# Binder design against a bacterial DUF1330 domain-containing protein

Target, a bacterial DUF1330 domain-containing protein: MAAYALAHMHSVDFGPQIIEYLERIDATLDDFGGRFIVHGNPIELIEGSWDGNLIIIEFPDLERARAWYDSPQYQEILPLRTENSVSDTLLVGGMPDGYRGADSLKH

Starting minibinder: ESFIFYLFRNGVKQNIEKYSKLRKEGFGGLTKEEWRSKIFAQVDRYKELLKHLAKKLTKEEYKEIENLIKELEKVGNQ

Predicted structure:
């Protein structure tokens, strides 16, 4: 099942370190099958409040998402982002094909 | 449309808001000269970054960021 790395980037100190991160991140993803599905796309706020940018990377499964995050390749560039931004980052597994919302009401 | 453009634009806008707010609130523990110096240093860094990123931006994106950098500079001139 697909899995996702999500970052809510509340603020970014934009400069050379963030630019280097953006230049290098694709190479860290390639061996793990990661692909950007949202990369700071404009947000249409419908309800509530939101600040900053949203990033979503899709992986073939949660194991590969975890392996990517823990990889030497990604860990080497990670401080370029974390030292220059305020963000929340998470990994989450997707649902199987055919899952429906009402299934959450079943045993 | 590139994520670099959105990050750059939002970063400059955030600094315009930050330094404008600090000016209204007593400079956040800085002297006025320290406040102004930080703004102009940031303006200079943004100008250099815009020059280096020009090939990665459309003409419209470049002009929008250039205008925002000028707006930040005007904050420091107040």
């Amino acid at each position: 099942m697909a899995a996702y790395a999500l970052a809510h980037m509340h603020s970014v100190d934009f400069g050379p370190q963030i630019i280097e991160y953006l230049e290098r991140i694709d190479a860290t993803l390639d061996d793990f099958g990661g692909r950007f599905i949202v990369h700071g796309n404009p947000i249409e706020l419908i309800e509530g409040s939101w600040d900053g940018n949203l990033i979503i990377i899709e992986f073939p499964d949660l194991e590969r998402a975890r392996a990517w995050y823990d990889s030497p390749q990604y860990q080497e560039i990670l401080p370029l982002r974390t030292e220059n931004s305020v963000s929340d980052t998470l990994l989450v597994g997707g649902m199987p094909d055919g899952y429906r919302g009402a299934d959450s009401l079943k045993h | 449309e590139s994520f670099i453009f959105y990050l750059f634009r939002n970063g400059v806008k955030q600094n315009i808001e930050k330094y404008s707010k600090l000016r209204k609130e007593g400079f956040g523990g800085l002297t006025k000269e320290e406040w102004r110096s930080k703004i102009f240093a940031q303006v200079d860094r943004y100008k250099e970054l815009l020059k280096h990123l020009a090939k990665k931006l459309t003409k419209e994106e470049y002009k929008e960021i250039e205008n925002l950098i000028k707006e930040l500079e005007k904050v420091g001139n107040q």

All structures and outcomes below were computed, not measured.

## 1. F3V and F8I

For binding to the target, F3V with F8I was predicted to be harmful. Both changes replaced aromatic rings in the binder's first helix with smaller, branched side chains. Lost hydrophobic surface may have mattered, but neither the start nor the mutant could be placed reliably on the target.

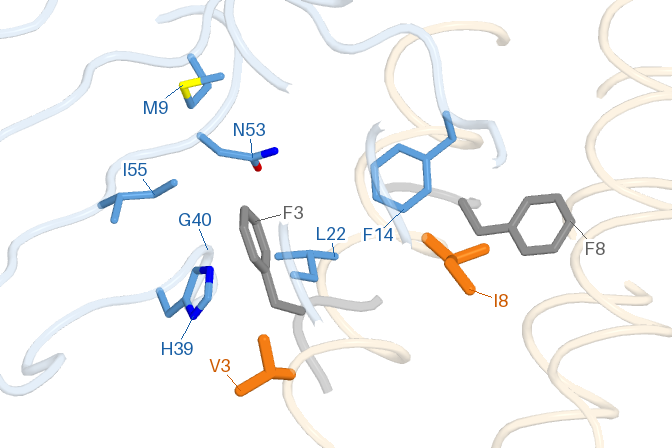
Binder changes F3V and F8I, with old side chains in gray, new ones in orange, and target residues including F14, H39 and I55 in blue. These views use one predicted model apiece and draw its polar contacts as dashes; the text counts only contacts that most of the models share.

## 2. Y46K and L53I

With Y46K and L53I present, the binder's predicted hold on the target stayed about the same. In the second helix, a ring gave way to a positive charge and a leucine to its isomer. The binding mode remained uncertain, and neither change was kept.

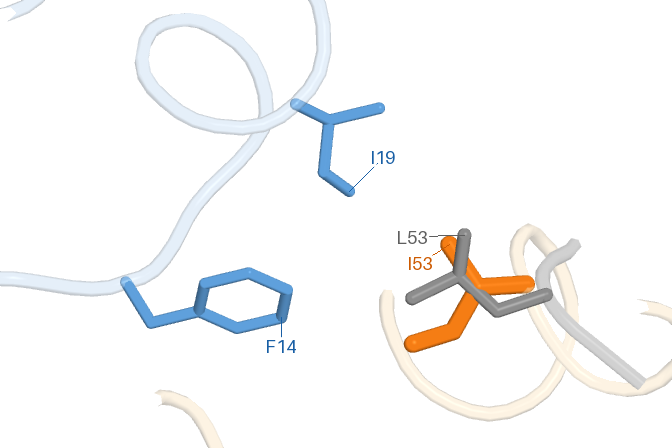
Binder change L53I with target F14 and I19.

## 3. L7I and F8A

Modeled next were L7I and F8A, which appeared to leave binding essentially unaffected. They shifted a branch point and removed a ring in the first helix. A tie between two uncertain complexes said little about either position, and the start remained the best design so far.

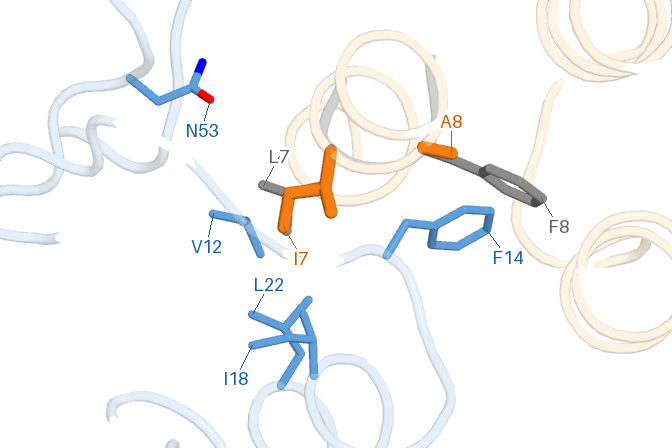
Binder changes L7I and F8A with target V12, F14 and I18.

## 4. E1D and F3D

Upon E1D and F3D, the complex was predicted to form less readily. E1D shortened the acidic residue at the binder's N-terminus, while F3D put a charge in place of a hydrophobic ring. The latter was chemically more drastic, but no dependable contacts showed which was responsible.

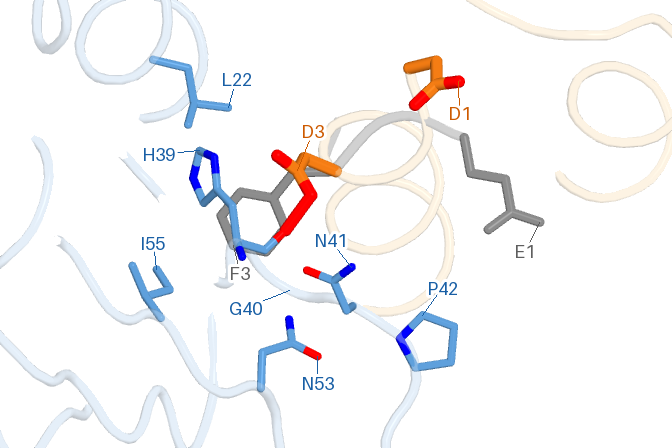
Binder changes E1D and F3D with target H39, G40, P42 and I55.

## 5. Y6F and F8N

Y6F with F8N was computed to be detrimental to binding. The first helix lost a hydroxyl at position 6 and traded a ring for a small polar amide at position 8. With the binder's placement unresolved, the cause stayed open.

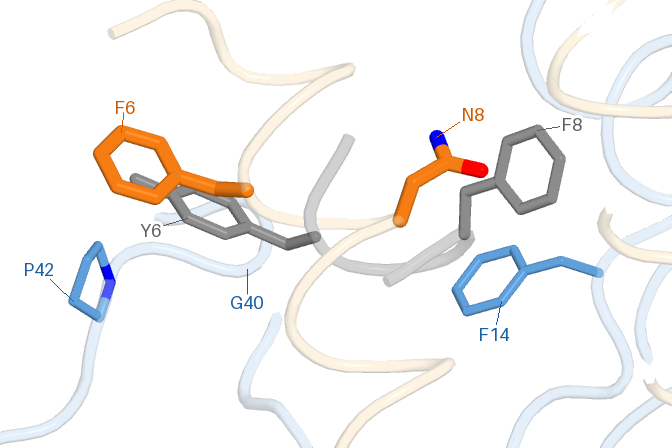
Binder changes Y6F and F8N with target F14, G40 and P42.

## 6. F8V and L53V

Once F8V and L53V were in place, the modeled grip on the target loosened. Each helix received a valine, which offers less nonpolar surface and suits helices less well. Either property could have contributed, though there was no trustworthy complex to inspect.

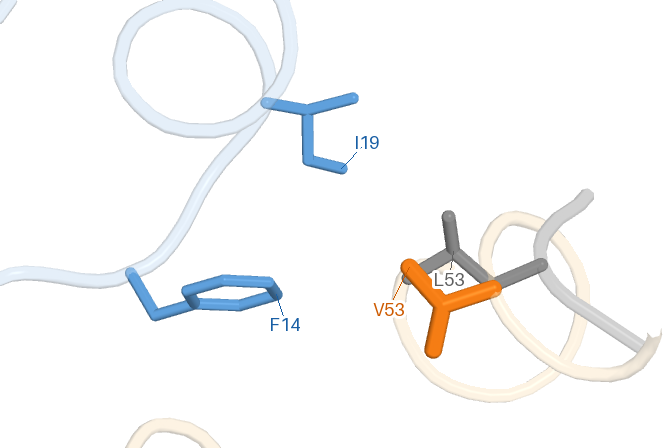
Binder change L53V beside target F14 and I19.

## 7. Y6L and F8V

The mutant carrying Y6L and F8V appeared to impair binding in the model. Two rings in the first helix became aliphatic side chains, and again no clear binding mode emerged to explain the result. The start was still the best design so far.

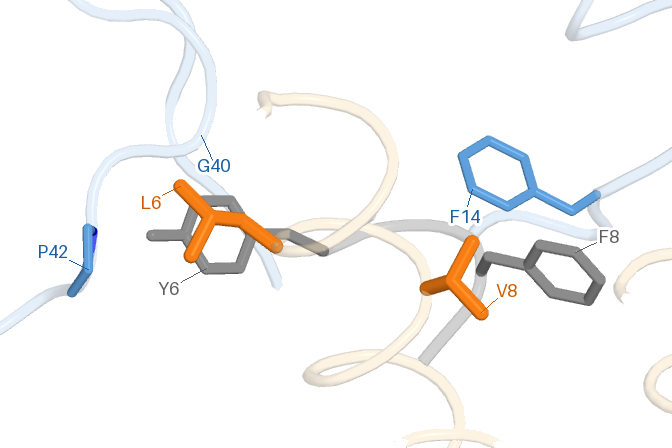
Binder changes Y6L and F8V with target F14, G40 and P42.

## 8. R45M and H52Y

Upon R45M and H52Y, the complex was predicted to form far more readily. The binder now had a well-defined position on the target. In its second helix, M45 rested against target P16, while Y52 lay against target I19 and E23 and hydrogen-bonded to E23.

Methionine plausibly suited the nonpolar proline ring better than a charged arginine did, and tyrosine offered both a broad ring and a hydroxyl reaching farther than histidine could. Neither change was tested alone, and both were carried forward in the new best design so far.

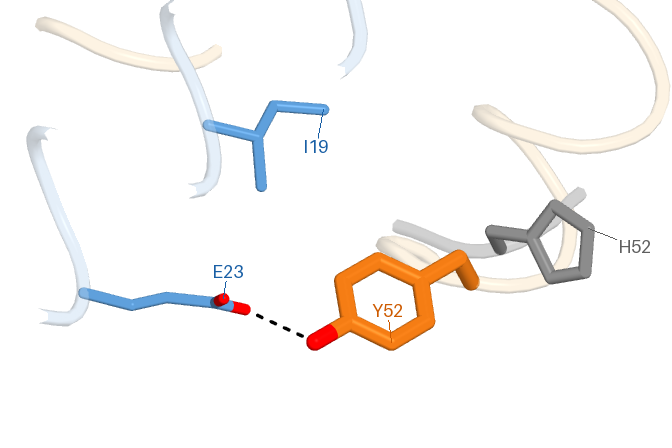
Binder change H52Y with target I19 and E23.

## 9. Y52K and K56Y

For predicted binding, Y52K with K56Y was harmful. Binder K52 formed a salt bridge with target E23, but gave up the tyrosine's packing against I19 and E23. Binder position 56, also in the second helix, made no lasting contact before or after. Charge pairing apparently could not replace a packed, hydrogen-bonded ring.

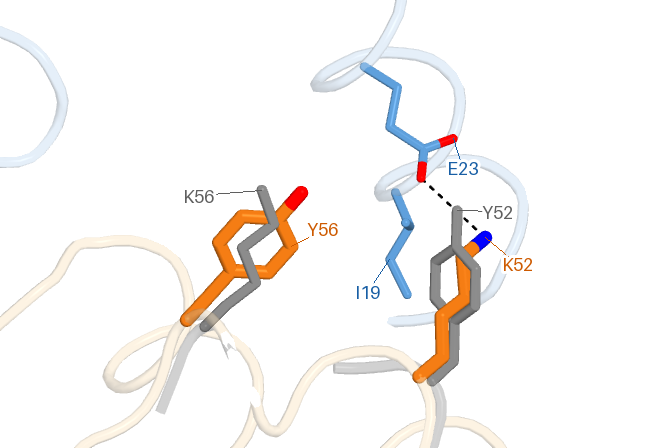
Binder changes Y52K and K56Y with target I19 and E23.

## 10. Y46L and Y52W

With Y46L and Y52W present, the predicted hold loosened greatly, and the binder's placement became uncertain. Binder Y46 had only grazed target F14, whereas Y52 had engaged target I19 and E23. The bulkier tryptophan, lacking a hydroxyl, may have fitted that site poorly, although Y46L could have shared the blame.

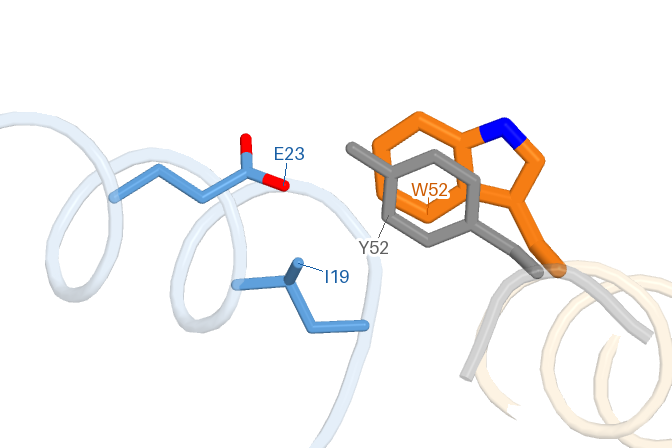
Binder change Y52W with target I19 and E23.

## 11. L7F and F8I

Modeled together, L7F and F8I appeared to impair binding severely. In the best design so far, binder L7 sat against target V12 and F14, and binder F8 also met F14. The mutant had no reliable binding mode. Both new residues were hydrophobic, which suggested that this patch demanded the right shape as well as nonpolar character.

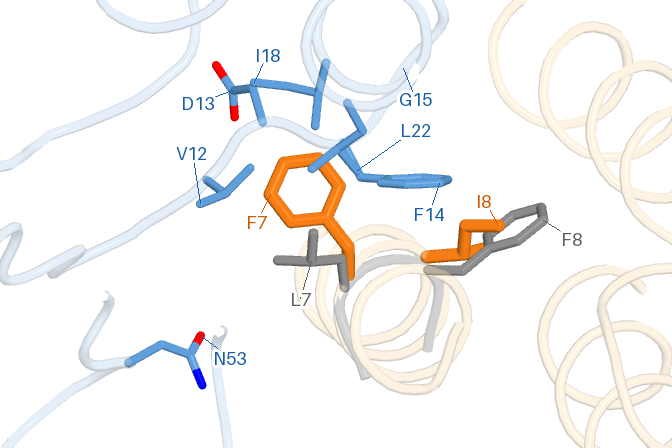
Binder changes L7F and F8I, laid onto the earlier design's pose, with target V12, F14 and I18.

## 12. F3Y and F8E

After F3Y and F8E, the complex was expected to form far less readily. Binder Y3 kept the phenylalanine's contacts with target H39, G40, N53 and I55, and binder E8 still lay against target F14. Elsewhere, however, binder I4 lost target F14 and binder L49 lost target P16.

A carboxylate is a poor partner for a nonpolar ring, and the added hydroxyl at position 3 may have been hard to accommodate. Either could have disturbed packing beyond its own site.

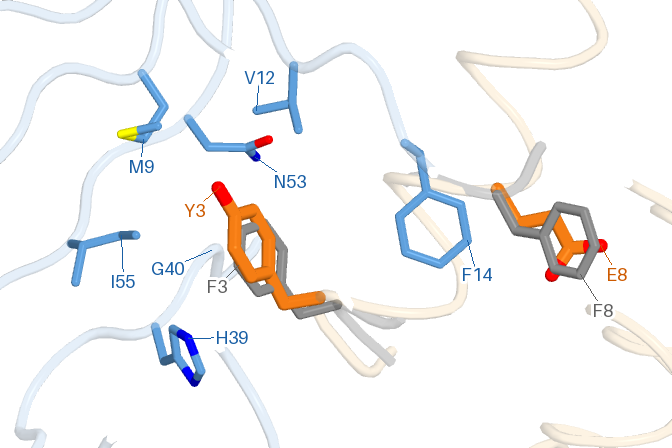
Binder changes F3Y and F8E with target F14, H39, G40, N53 and I55.

## 13. Y6F and F8L

Y6F with F8L was predicted to be very harmful to binding. Binder Y6 had leaned on target N53 and binder F8 on target F14, but the mutant could no longer be positioned with confidence. These seemingly conservative changes removed a hydroxyl and an aromatic ring, at least one of which apparently mattered.

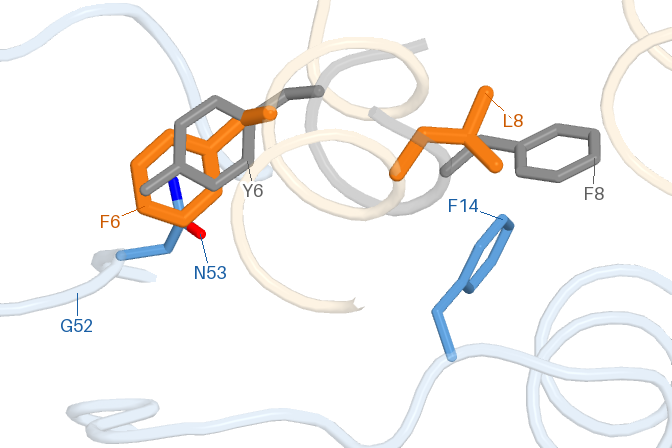
Binder changes Y6F and F8L with target F14, G52 and N53.

## 14. I4V and L7Y

Given I4V and L7Y, the computed hold weakened sharply, leaving no well-defined complex. Binder I4 and L7 had both pressed on target F14 from the first helix. Valine may have left a gap there, while the larger, more polar tyrosine may have crowded the patch around target V12 and F14.

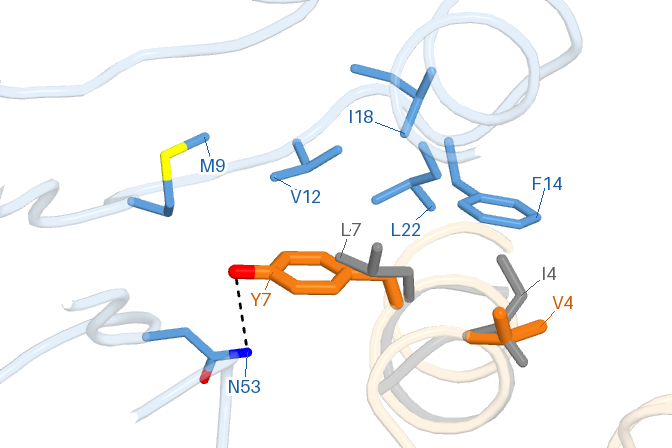
Binder changes I4V and L7Y with target V12, F14 and I18.

## 15. K18R and Y52H

Here the model carried K18R and Y52H, which appeared to impair binding. Binder position 18, in the first helix, had no persistent target contact with either side chain. Binder H52 lost the tyrosine's contacts with target I19 and E23, and its neighbor L53 also lost I19. Histidine was probably too short and polar to anchor this end of the interface.

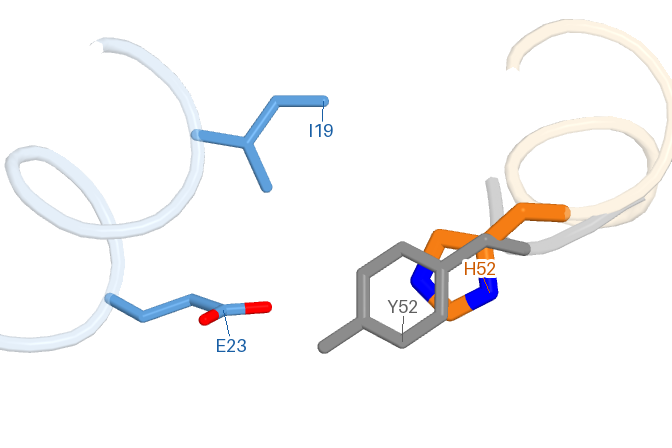
Binder change Y52H with target I19 and E23.

## 16. L7Y and Q14N

Upon L7Y and Q14N, the complex was predicted to form much less readily, and its geometry became uncertain. In the first helix, binder Q14 had merely brushed target V12, while L7 had fitted against V12 and F14. A ring at binder position 7 had again accompanied a large loss, suggesting limited room, though it was never tested alone.

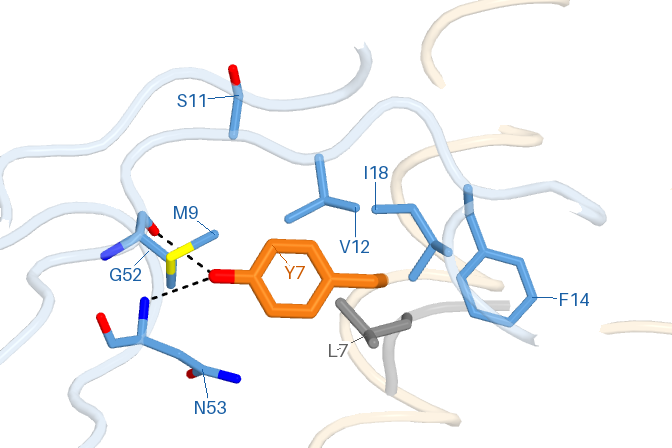
Binder change L7Y with target V12, F14 and N53.

## 17. Q42R and Y46F

For binding to the target, Q42R with Y46F was predicted to be beneficial. In the second helix, binder Q42 had lacked a stable partner, but the longer, positive R42 formed a salt bridge with target D13. Binder F46, like the tyrosine before it, only skimmed target F14. The new charge pair was a plausible explanation, although the changes were not separated. Both were carried forward.

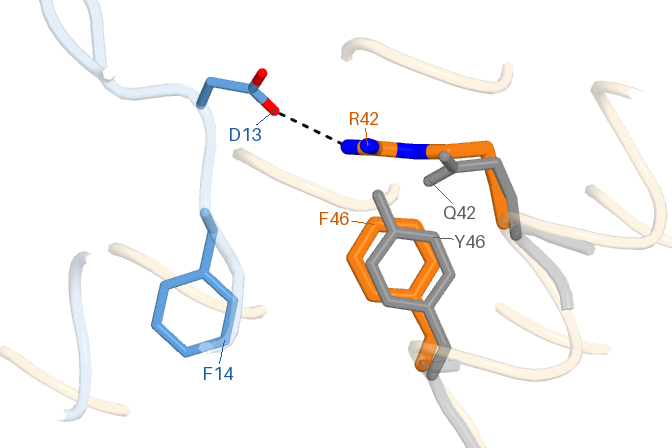
Binder changes Q42R and Y46F with target D13 and F14.

## 18. E1Q and R42K

With E1Q and R42K present, the predicted hold was about the same. Binder K42 preserved the salt bridge with target D13, suggesting that either positive side chain could serve. Binder Q1 lost the glutamate's faint contact with target P42 at no evident cost. Neither change was kept.

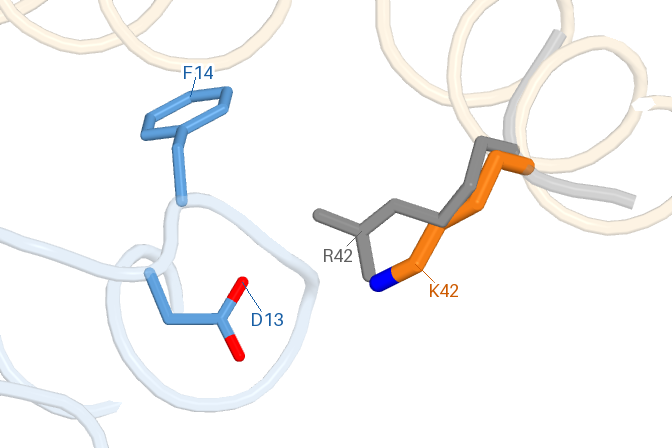
Binder change R42K with target D13 and F14.

## 19. Y6W and Y52F

When modeled, Y6W with Y52F appeared to impair binding greatly. Binder W6 kept target N53 and added G52, and binder Q14 gained a hydrogen bond to the backbone of target V12. Binder F52 still met target I19 but lost both the packing and the hydrogen bond with E23. That loss may have outweighed the gains, or tryptophan may have fitted awkwardly despite touching more of the target.

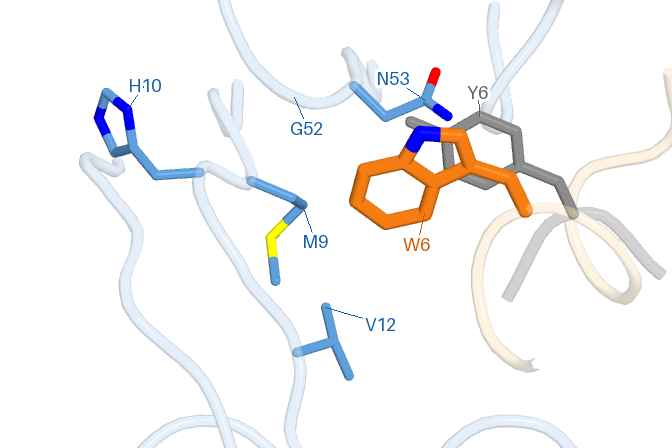
Binder change Y6W with target V12, G52 and N53.

## What the predictions favored

The best design overall was mutant 17, which carried Q42R, R45M, Y46F and H52Y. It had a confidently modeled interface and was predicted to bind far better than the start.

Final binder: ESFIFYLFRNGVKQNIEKYSKLRKEGFGGLTKEEWRSKIFARVDMFKELLKYLAKKLTKEEYKEIENLIKELEKVGNQ

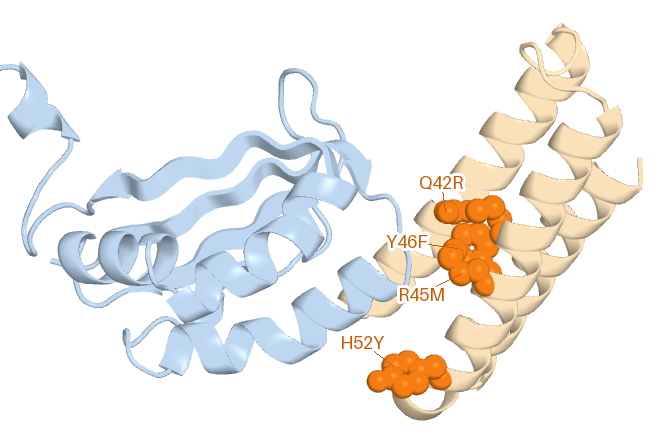
The whole final complex, with the target in pale blue, the binder in pale orange and side chains differing from the start as orange spheres.

In the binder's first helix, the predictions favored a closely fitted, largely hydrophobic face. Binder F3 lay against target H39, G40, N53 and I55, and binder Y6 against N53. Binder I4, L7 and F8 gathered around target F14, with L7 also reaching target V12.

In the second helix, they favored arginine or lysine at position 42 for target D13, a nonpolar methionine at 45 for target G15 and P16, and tyrosine at 52, with a ring for target I19 and a hydroxyl suited to E23. Binder L49 and L53 completed the hydrophobic surface over target F14 and I19.

The predictions argued against small or charged residues at binder position 3, rings at 7, and replacing Y6, F8 or Y52, even with close relatives. Because changes always came in pairs, these preferences remained inferences. Overall, the favored binder matched the shape of the nonpolar patch around target F14 and supplied polar partners for the flanking D13 and E23.